Researcher: The target is a signal peptidase from Streptomyces. What is its binding site like?

Modeller: It is a hydrophobic surface of strands and helices, bordered by arginines. All structures and outcomes here are computed predictions, not assay measurements.

Researcher: The target sequence is MTEQGREPRARFGVAEVTGPSMVPTLLHGDQLLVDYRASLRVGDVAVLRHPLQQDLLIVKRLAERRDGGWWVLGDNPGADGDSRVFGVVPPELLLGRVRSRFRPLAQDQRSVTGVVSWLVSAVRPVGPDRSLSRRLRAR

The starting 64-residue minibinder is MEKPEETLIIIEKEKEGDEDVIIIFTYIIFKKEDGTIVIEVTILEIYSSGEILESEFVFEIPPQ

Predicted starting complex, target first:
Amino acid sequence: MTEQGREPRARFGVAEVTGPSMVPTLLHGDQLLVDYRASLRVGDVAVLRHPLQQDLLIVKRLAERRDGGWWVLGDNPGADGDSRVFGVVPPELLLGRVRSRFRPLAQDQRSVTGVVSWLVSAVRPVGPDRSLSRRLRAR
Amino acid sequence: MEKPEETLIIIEKEKEGDEDVIIIFTYIIFKKEDGTIVIEVTILEIYSSGEILESEFVFEIPPQ
């Protein structure tokens, strides 16, 4: 993950995804437009410092507010390097909200050549997953 | 004049402190002759105070 030094930080910056924890939302090699001054809400995808290795930047989804911080989860059900392992993330470790991802053309791009194909494959806004914030009925 | 390009514009309205902010993301996407995909991003932040800030980014995706 590439990031400029401490201060002053521009509101927007770029980061690169490594690893599979946000599959299928984000893939290894995706580049991210990060908003370092956005309000953070449940369901947003965020860049944060790893709580146990704070020189390491990670990308997770904000699953719920908890104990004055955030419970964060990877979107990949097969990965577990998130709050299930390291617990609640203090707010000072949350750096920014992911606004968009930019992706190298995927293999399914080769079968679609129109305007929609370019936009969908190369640039996509990253939106909230509101299923985590919806009232879940017990049962 | 002849290189095809596509434009995507996304407009968000948000609050930052006491101000309303309109954020306009403009993506210009085109392919170079060697097949490289170029994405030029311009971001305008328009504050209710009248302040306007601009940021620009360029991404390149090499040909497959």

How do they meet?

Modeller: The binder lays a four-stranded sheet across target F12, L33, F102, W118 and V123, while its glutamates pair with target R11, R37, R97 and R99.

Researcher: Is a candidate with the binder edits E16→S/I29→F/F30→L/E45→Y likely to gain or lose affinity?

Modeller: It is predicted to lose affinity. E16 and E45 form salt bridges with target R11, and both charges disappear. I29, against target W118, L119 and V123, also grows bulkier. No reliable pose emerges, and the causes cannot be separated.

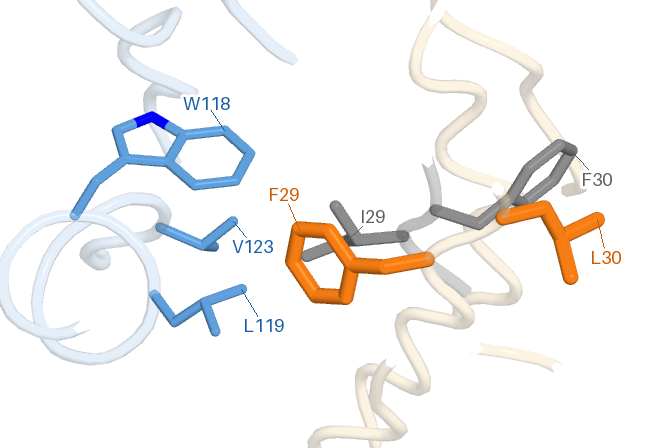
I29→F/F30→L near target W118, L119 and V123, with old side chains gray, new ones orange and target residues blue. Each close-up shows one of several predicted models, with close polar atoms joined by dashes; the text counts only contacts that most of the models share.

Researcher: What verdict would you give F57→A?

Modeller: Unfavourable; predicted binding goes down. The ring covers target F12, G13, V14 and L33. Alanine is probably too small for that patch, and the binder's placement becomes uncertain.

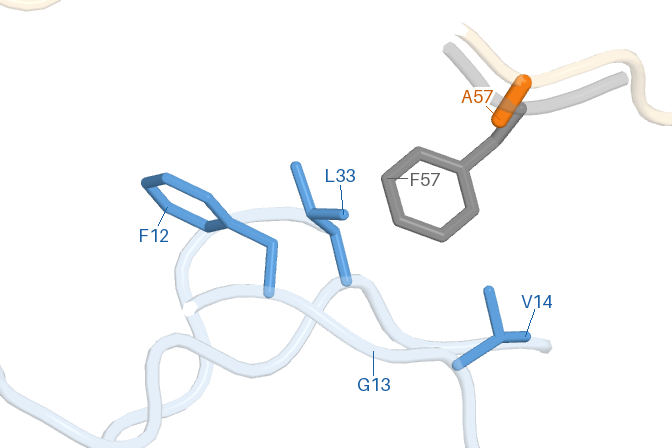
F57→A overlaid on the earlier pose, beside target F12, G13, V14 and L33.

Researcher: Is the effect of I10→V/E14→M/I43→M/Q64→R positive, negative or null?

Modeller: Negative for predicted affinity. Losing E14's salt bridges to target R11, R97 and R99 is a plausible cause, but I43 against target F12 and L33 changes too, and there is no dependable pose to inspect.

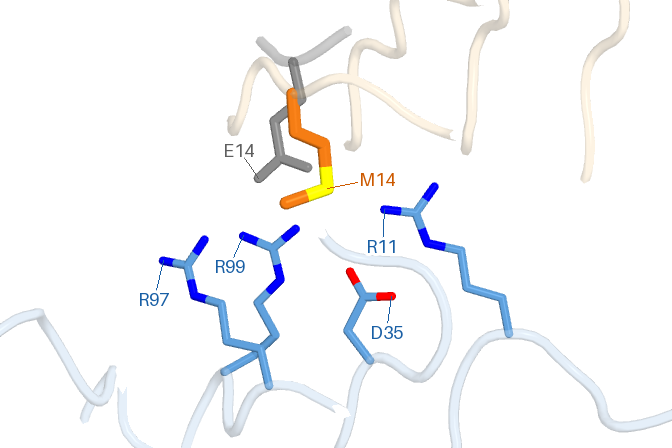
E14→M overlaid on the earlier pose, near target R11, D35, R97 and R99.

Researcher: Would E12→D/F57→L gain or lose affinity?

Modeller: It is expected to gain, and becomes the best design so far. E12 only grazes target R99, whereas the shorter D12 forms a salt bridge with it. L57 keeps a hydrophobic contact with target F12, and binder F59 now reaches target L33. Either edit could be responsible.

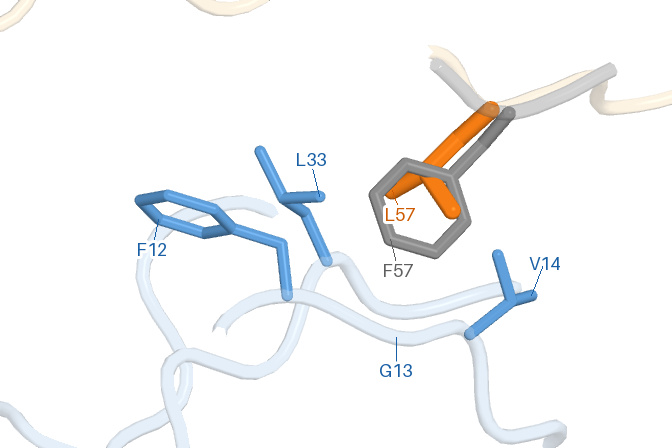
F57→L with the old binder overlaid on the new pose, beside target F12, G13, V14 and L33.

Researcher: Building on that, what is the verdict on F25→I/I61→H?

Modeller: Probably unfavourable for predicted binding. I25 keeps target L33 but gives up the ring's contacts with target F12 and R99. H61 still meets target F102 and P104, though its polarity may suit them less.

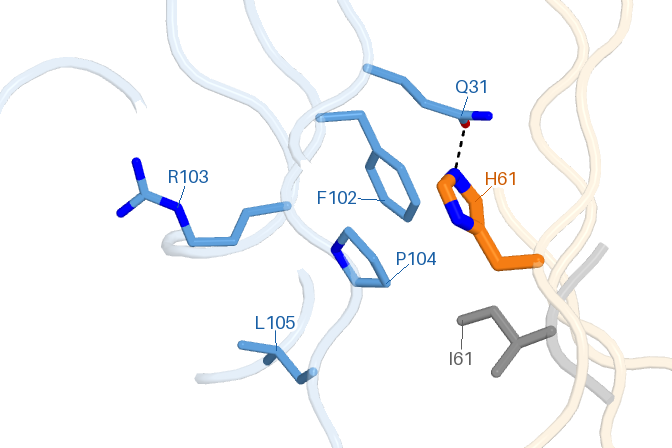
I61→H near target Q31, F102 and P104.

Researcher: What effect does L8→V/D12→W/D20→Y/Y47→D have?

Modeller: A strongly negative one on computed affinity. It removes D12's charge beside target R99 and the Y47 hydroxyl group's side chain, which hydrogen bonds to target R11. Both losses may matter, but no trustworthy pose results.

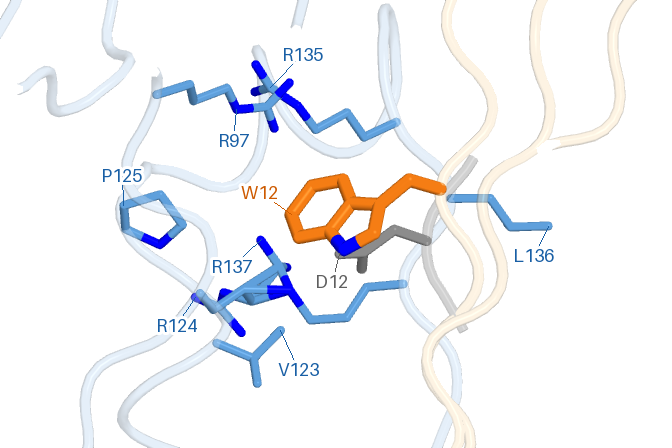
D12→W near target R97, V123, R124 and R135.

Researcher: Is E6→S/L57→M likely to gain or lose?

Modeller: It is predicted to lose a lot of affinity. S6 picks up target L119, and M57 spreads across target F12, G13, V14 and L33. However, the pose shifts, separating binder F59 from target L33 and breaking binder E60's backbone hydrogen bond to target Q31.

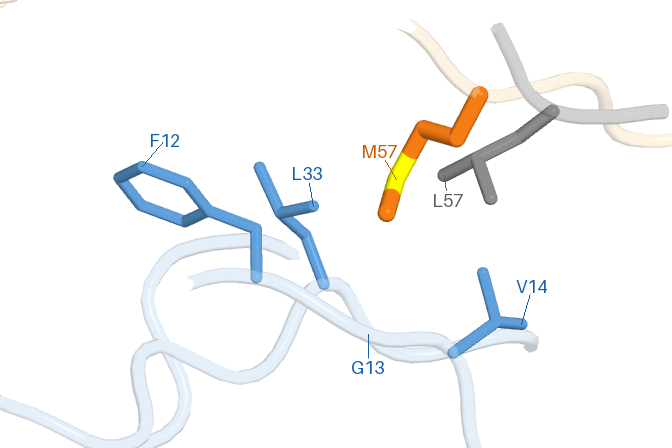
L57→M beside target F12, G13, V14 and L33.

Researcher: Your verdict on E14→K/E45→K?

Modeller: Very unfavourable; modelled binding falls sharply. E14 pairs with target R97 and R99, and E45 with target R11. Lysines presumably turn that attraction into repulsion, and the binder finds no convincing position.

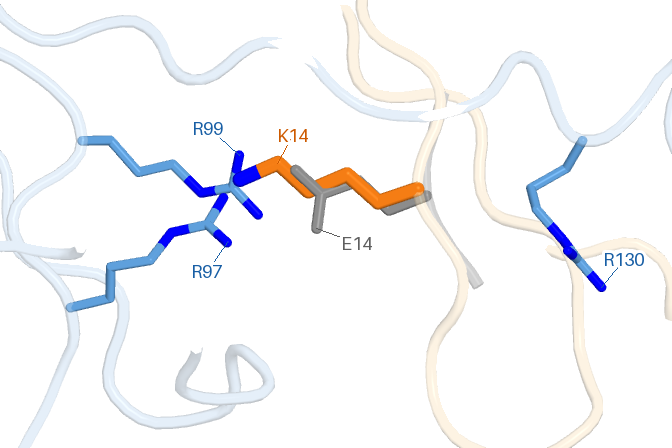
E14→K overlaid on the earlier pose, near target R97, R99 and R130.

Researcher: Is I10→L/K15→H/K31→F/L57→F positive, negative or null?

Modeller: Strongly negative in the prediction. F31 adds contacts with target V112 and V115, and F57 regains its original patch. Yet, as with methionine at 57, binder F59 loses target L33 and binder E60 loses target Q31. A larger residue at 57 may disturb its strand, though neither candidate isolates that.

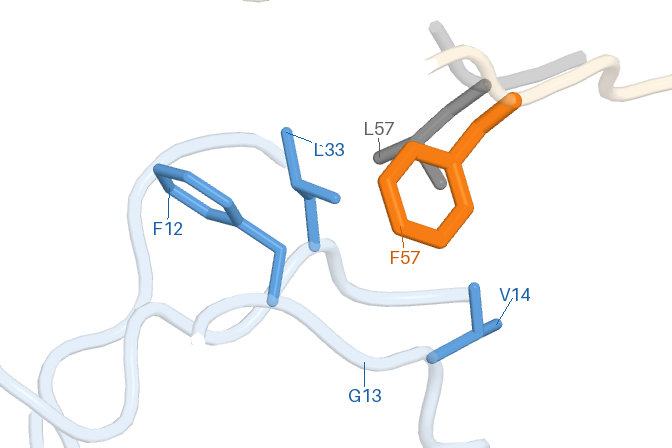
L57→F beside target F12, G13, V14 and L33.

Researcher: Does I39→V/Q64→D gain or lose affinity?

Modeller: A loss is predicted. The smaller V39 still touches target F102, while position 64 trades contact with target A106 for a hydrogen bond to target Q107. The binder moves, and its E60 again loses target Q31.

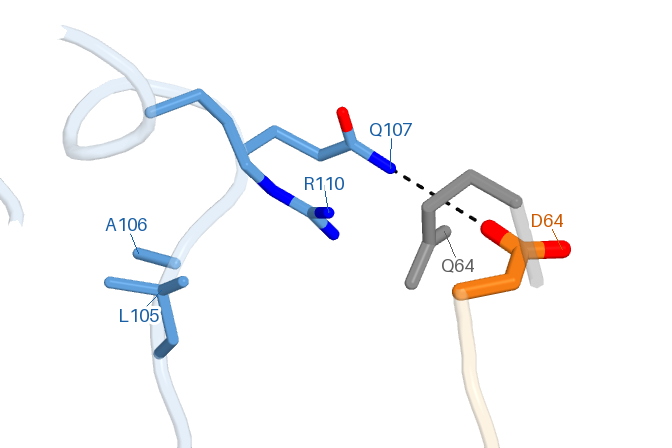
Q64→D near target L105, A106, Q107 and R110.

Researcher: How would you judge K15→Q/I29→W/Y47→Q/Q64→T?

Modeller: Unfavourable; expected binding goes down. W29 reaches target V115 and L119, where I29 has no stable contact in the best design so far. But the pose shifts, and Y47's hydrogen bond to target R11 and Q64's contact with target A106 disappear, perhaps outweighing the gain.

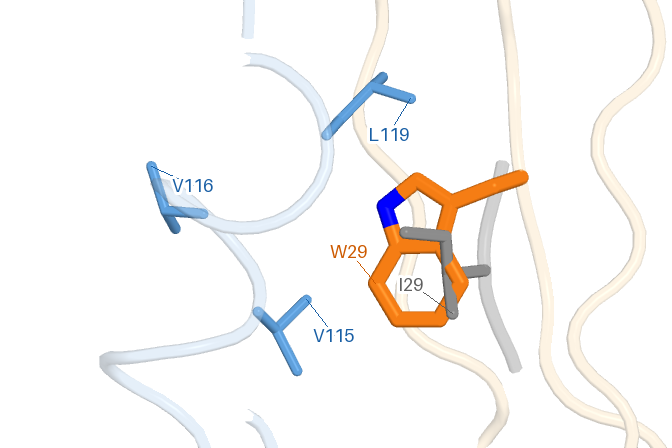
I29→W near target V115, V116 and L119.

Researcher: What is the effect of I23→V?

Modeller: Strongly negative for predicted affinity. I23 only brushes target R11, F12 and R99, yet removing one carbon leaves no reliable pose. Those light contacts do not explain so large a loss.

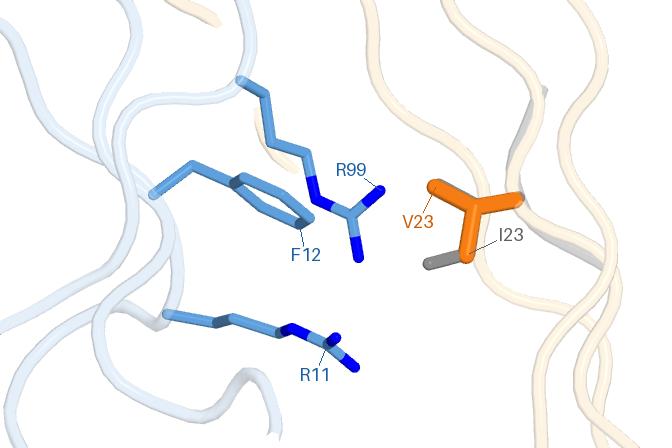
I23→V overlaid on the earlier pose, near target R11, F12 and R99.

Researcher: Would E6→Q/E14→D/F25→Y/I37→E gain or lose?

Modeller: It is expected to lose affinity. D14 pairs with target R11 and R99 instead of R97 and R99, but lies near the like charge of target D35. E37 puts a carboxylate among hydrophobic target F102, P104, L105 and W118. Repulsion and charge burial may outweigh Y25's new hydrogen bond to target R99.

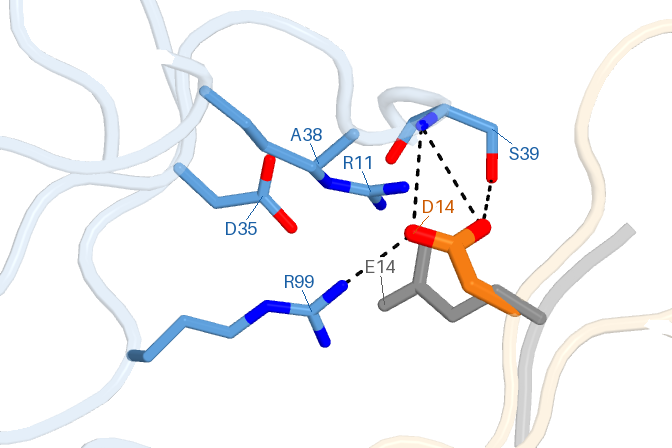
E14→D with the old binder overlaid on the new pose, near target R11, D35, S39 and R99.

Researcher: What verdict does I39→L get?

Modeller: Favourable; predicted binding goes up, making this the best design so far. Leucine keeps target F102 and adds target V123, probably because its branch sits farther from the backbone. The pose shifts, and binder E6 gains hydrogen bonds to target S117 and the W118 backbone.

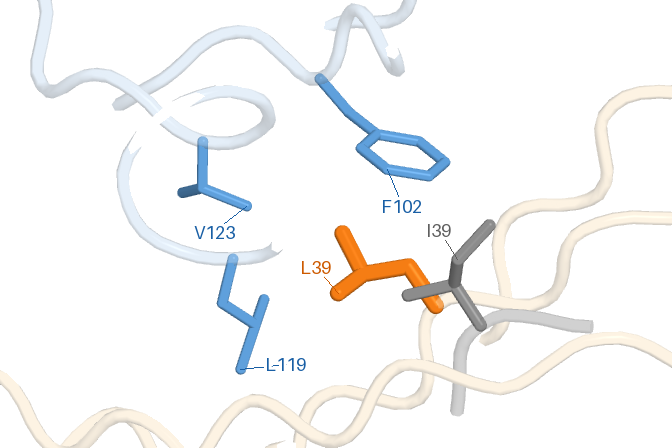
I39→L near target F102, L119 and V123.

Researcher: With L39 kept, is E6→V/K13→V/E54→T/I61→F positive, negative or null?

Modeller: Strongly positive for predicted affinity, and all four edits carry forward. F61 retains target F102 and P104 and extends to target L105 and W118. V6 exchanges hydrogen bonds for contact with target V116, while T54 has no lasting partner.

In the shifted pose, the binder's first strand pairs with the target's C-terminal strand: binder V13 makes backbone hydrogen bonds to target L132 and S133, and binder T7 to target R139. Valine's preference for strands may help, but no single edit can take the credit.

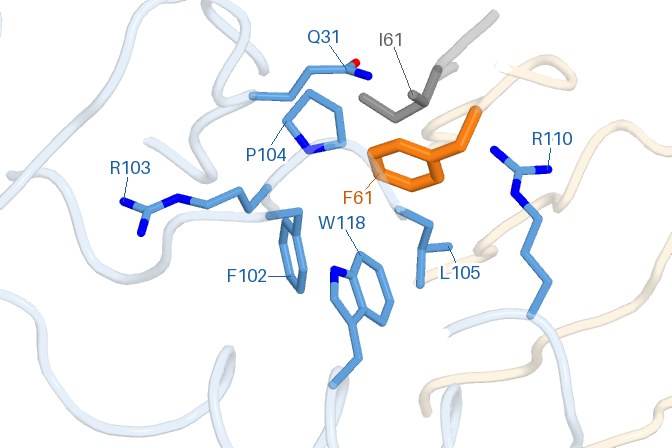
I61→F near target F102, P104, L105, R110 and W118.

Researcher: From there, does E16→D gain or lose?

Modeller: It is predicted to lose affinity. E16 forms a salt bridge with target R11, whereas D16, apparently too short, merely skims target R37. Binder T7 also loses its backbone pairing with target R139.

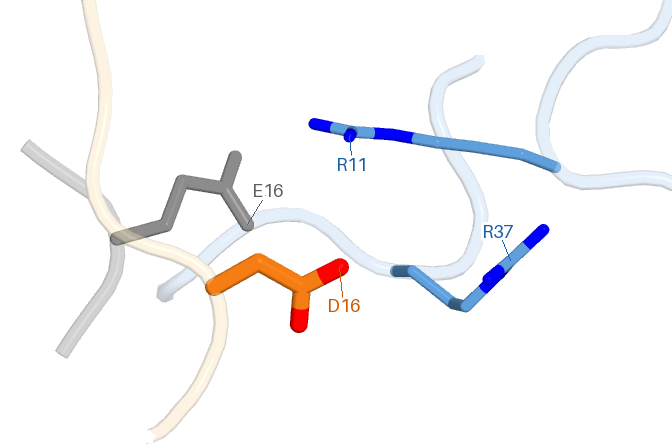
E16→D near target R11 and R37.

Researcher: And your verdict on I10→V?

Modeller: Very unfavourable; computed binding drops steeply. I10 rests against target R134 and L136, but V10 only grazes target V123. Binder T7 loses target R139, and binder L8 loses target L136 and A138, suggesting that the paired strands loosen.

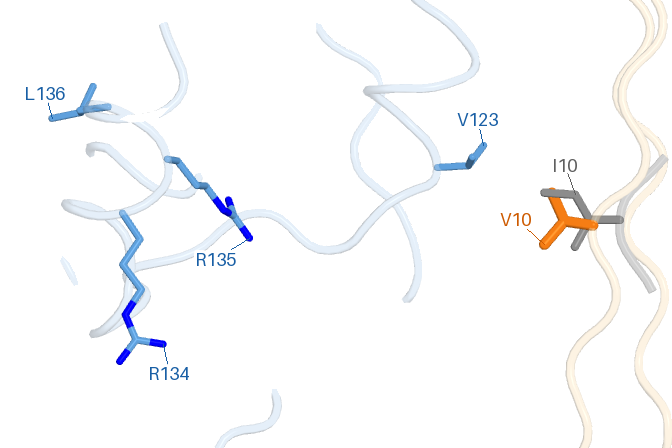
I10→V near target V123, R134, R135 and L136.

Researcher: What effect does T26→I have?

Modeller: A strongly negative one on modelled affinity. Neither side chain keeps contact with the target, so the cause is unclear. Elsewhere, binder T7 and I9 lose their backbone bonds to target R139 and R137, which points to an indirect effect.

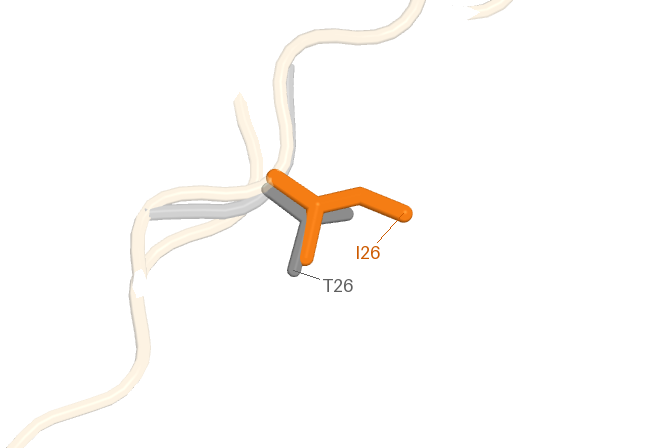
T26→I, with no target residue close enough to be drawn.

Researcher: Is I9→T/I10→V likely to gain or lose affinity?

Modeller: Likely neither; predicted affinity holds, and the edits are not kept. T9 preserves the backbone bond to target R137, and V10 now contacts target V123, R134 and L136. Since I10→V alone fares far worse, T9 appears to compensate, though how is unclear.

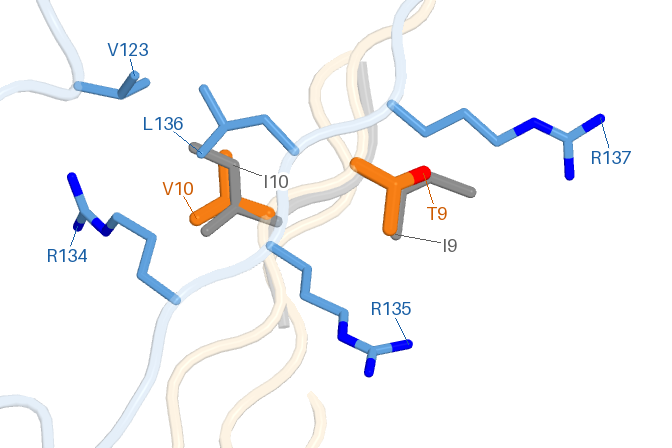
I9→T/I10→V near target V123, R134, L136 and R137.

Researcher: Which design is best overall?

Modeller: The one carrying E6→V/E12→D/K13→V/I39→L/E54→T/F57→L/I61→F. It is predicted to bind far better than the start, with a confidently modelled interface.

Its sequence is MEKPEVTLIIIDVEKEGDEDVIIIFTYIIFKKEDGTIVLEVTILEIYSSGEILTSELVFEFPPQ

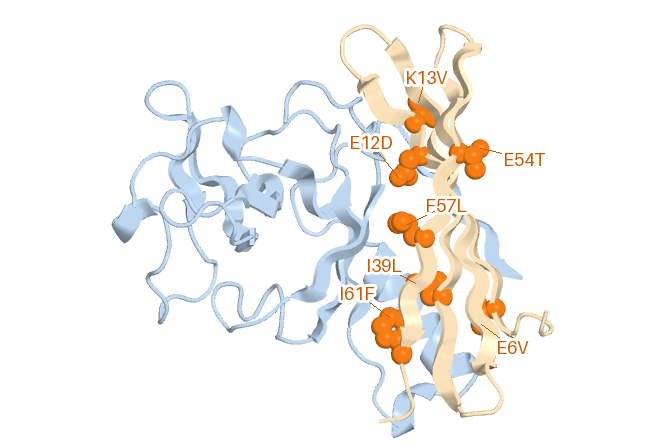
The final complex, with the target pale blue, the binder pale orange and side chains that differ from the start as orange spheres.

Researcher: So what does this target want from a binder?

Modeller: The predictions favour a closely fitted hydrophobic face: binder L57 and F59 over target V14 and L33, leucine at 39 against target F102, and binder F61 reaching target L105 and W118. They also favour an edge strand, binder 7 to 13, that pairs with the target's C-terminal backbone while binder L8 and I10 cover target L136.

Around that face, they favour acids, with binder D12, E14, E16 and E45 meeting target R134, R99 and R11. They disfavour reversing the charges at 14 and 45, or making the single shortening edits at 10, 16, 23 or 57. More tentatively, they argue against a larger residue at 57 or a buried charge at 37. Binder T26 is worth keeping despite having no target partner, and an added contact is no guarantee of better predicted binding when others are lost.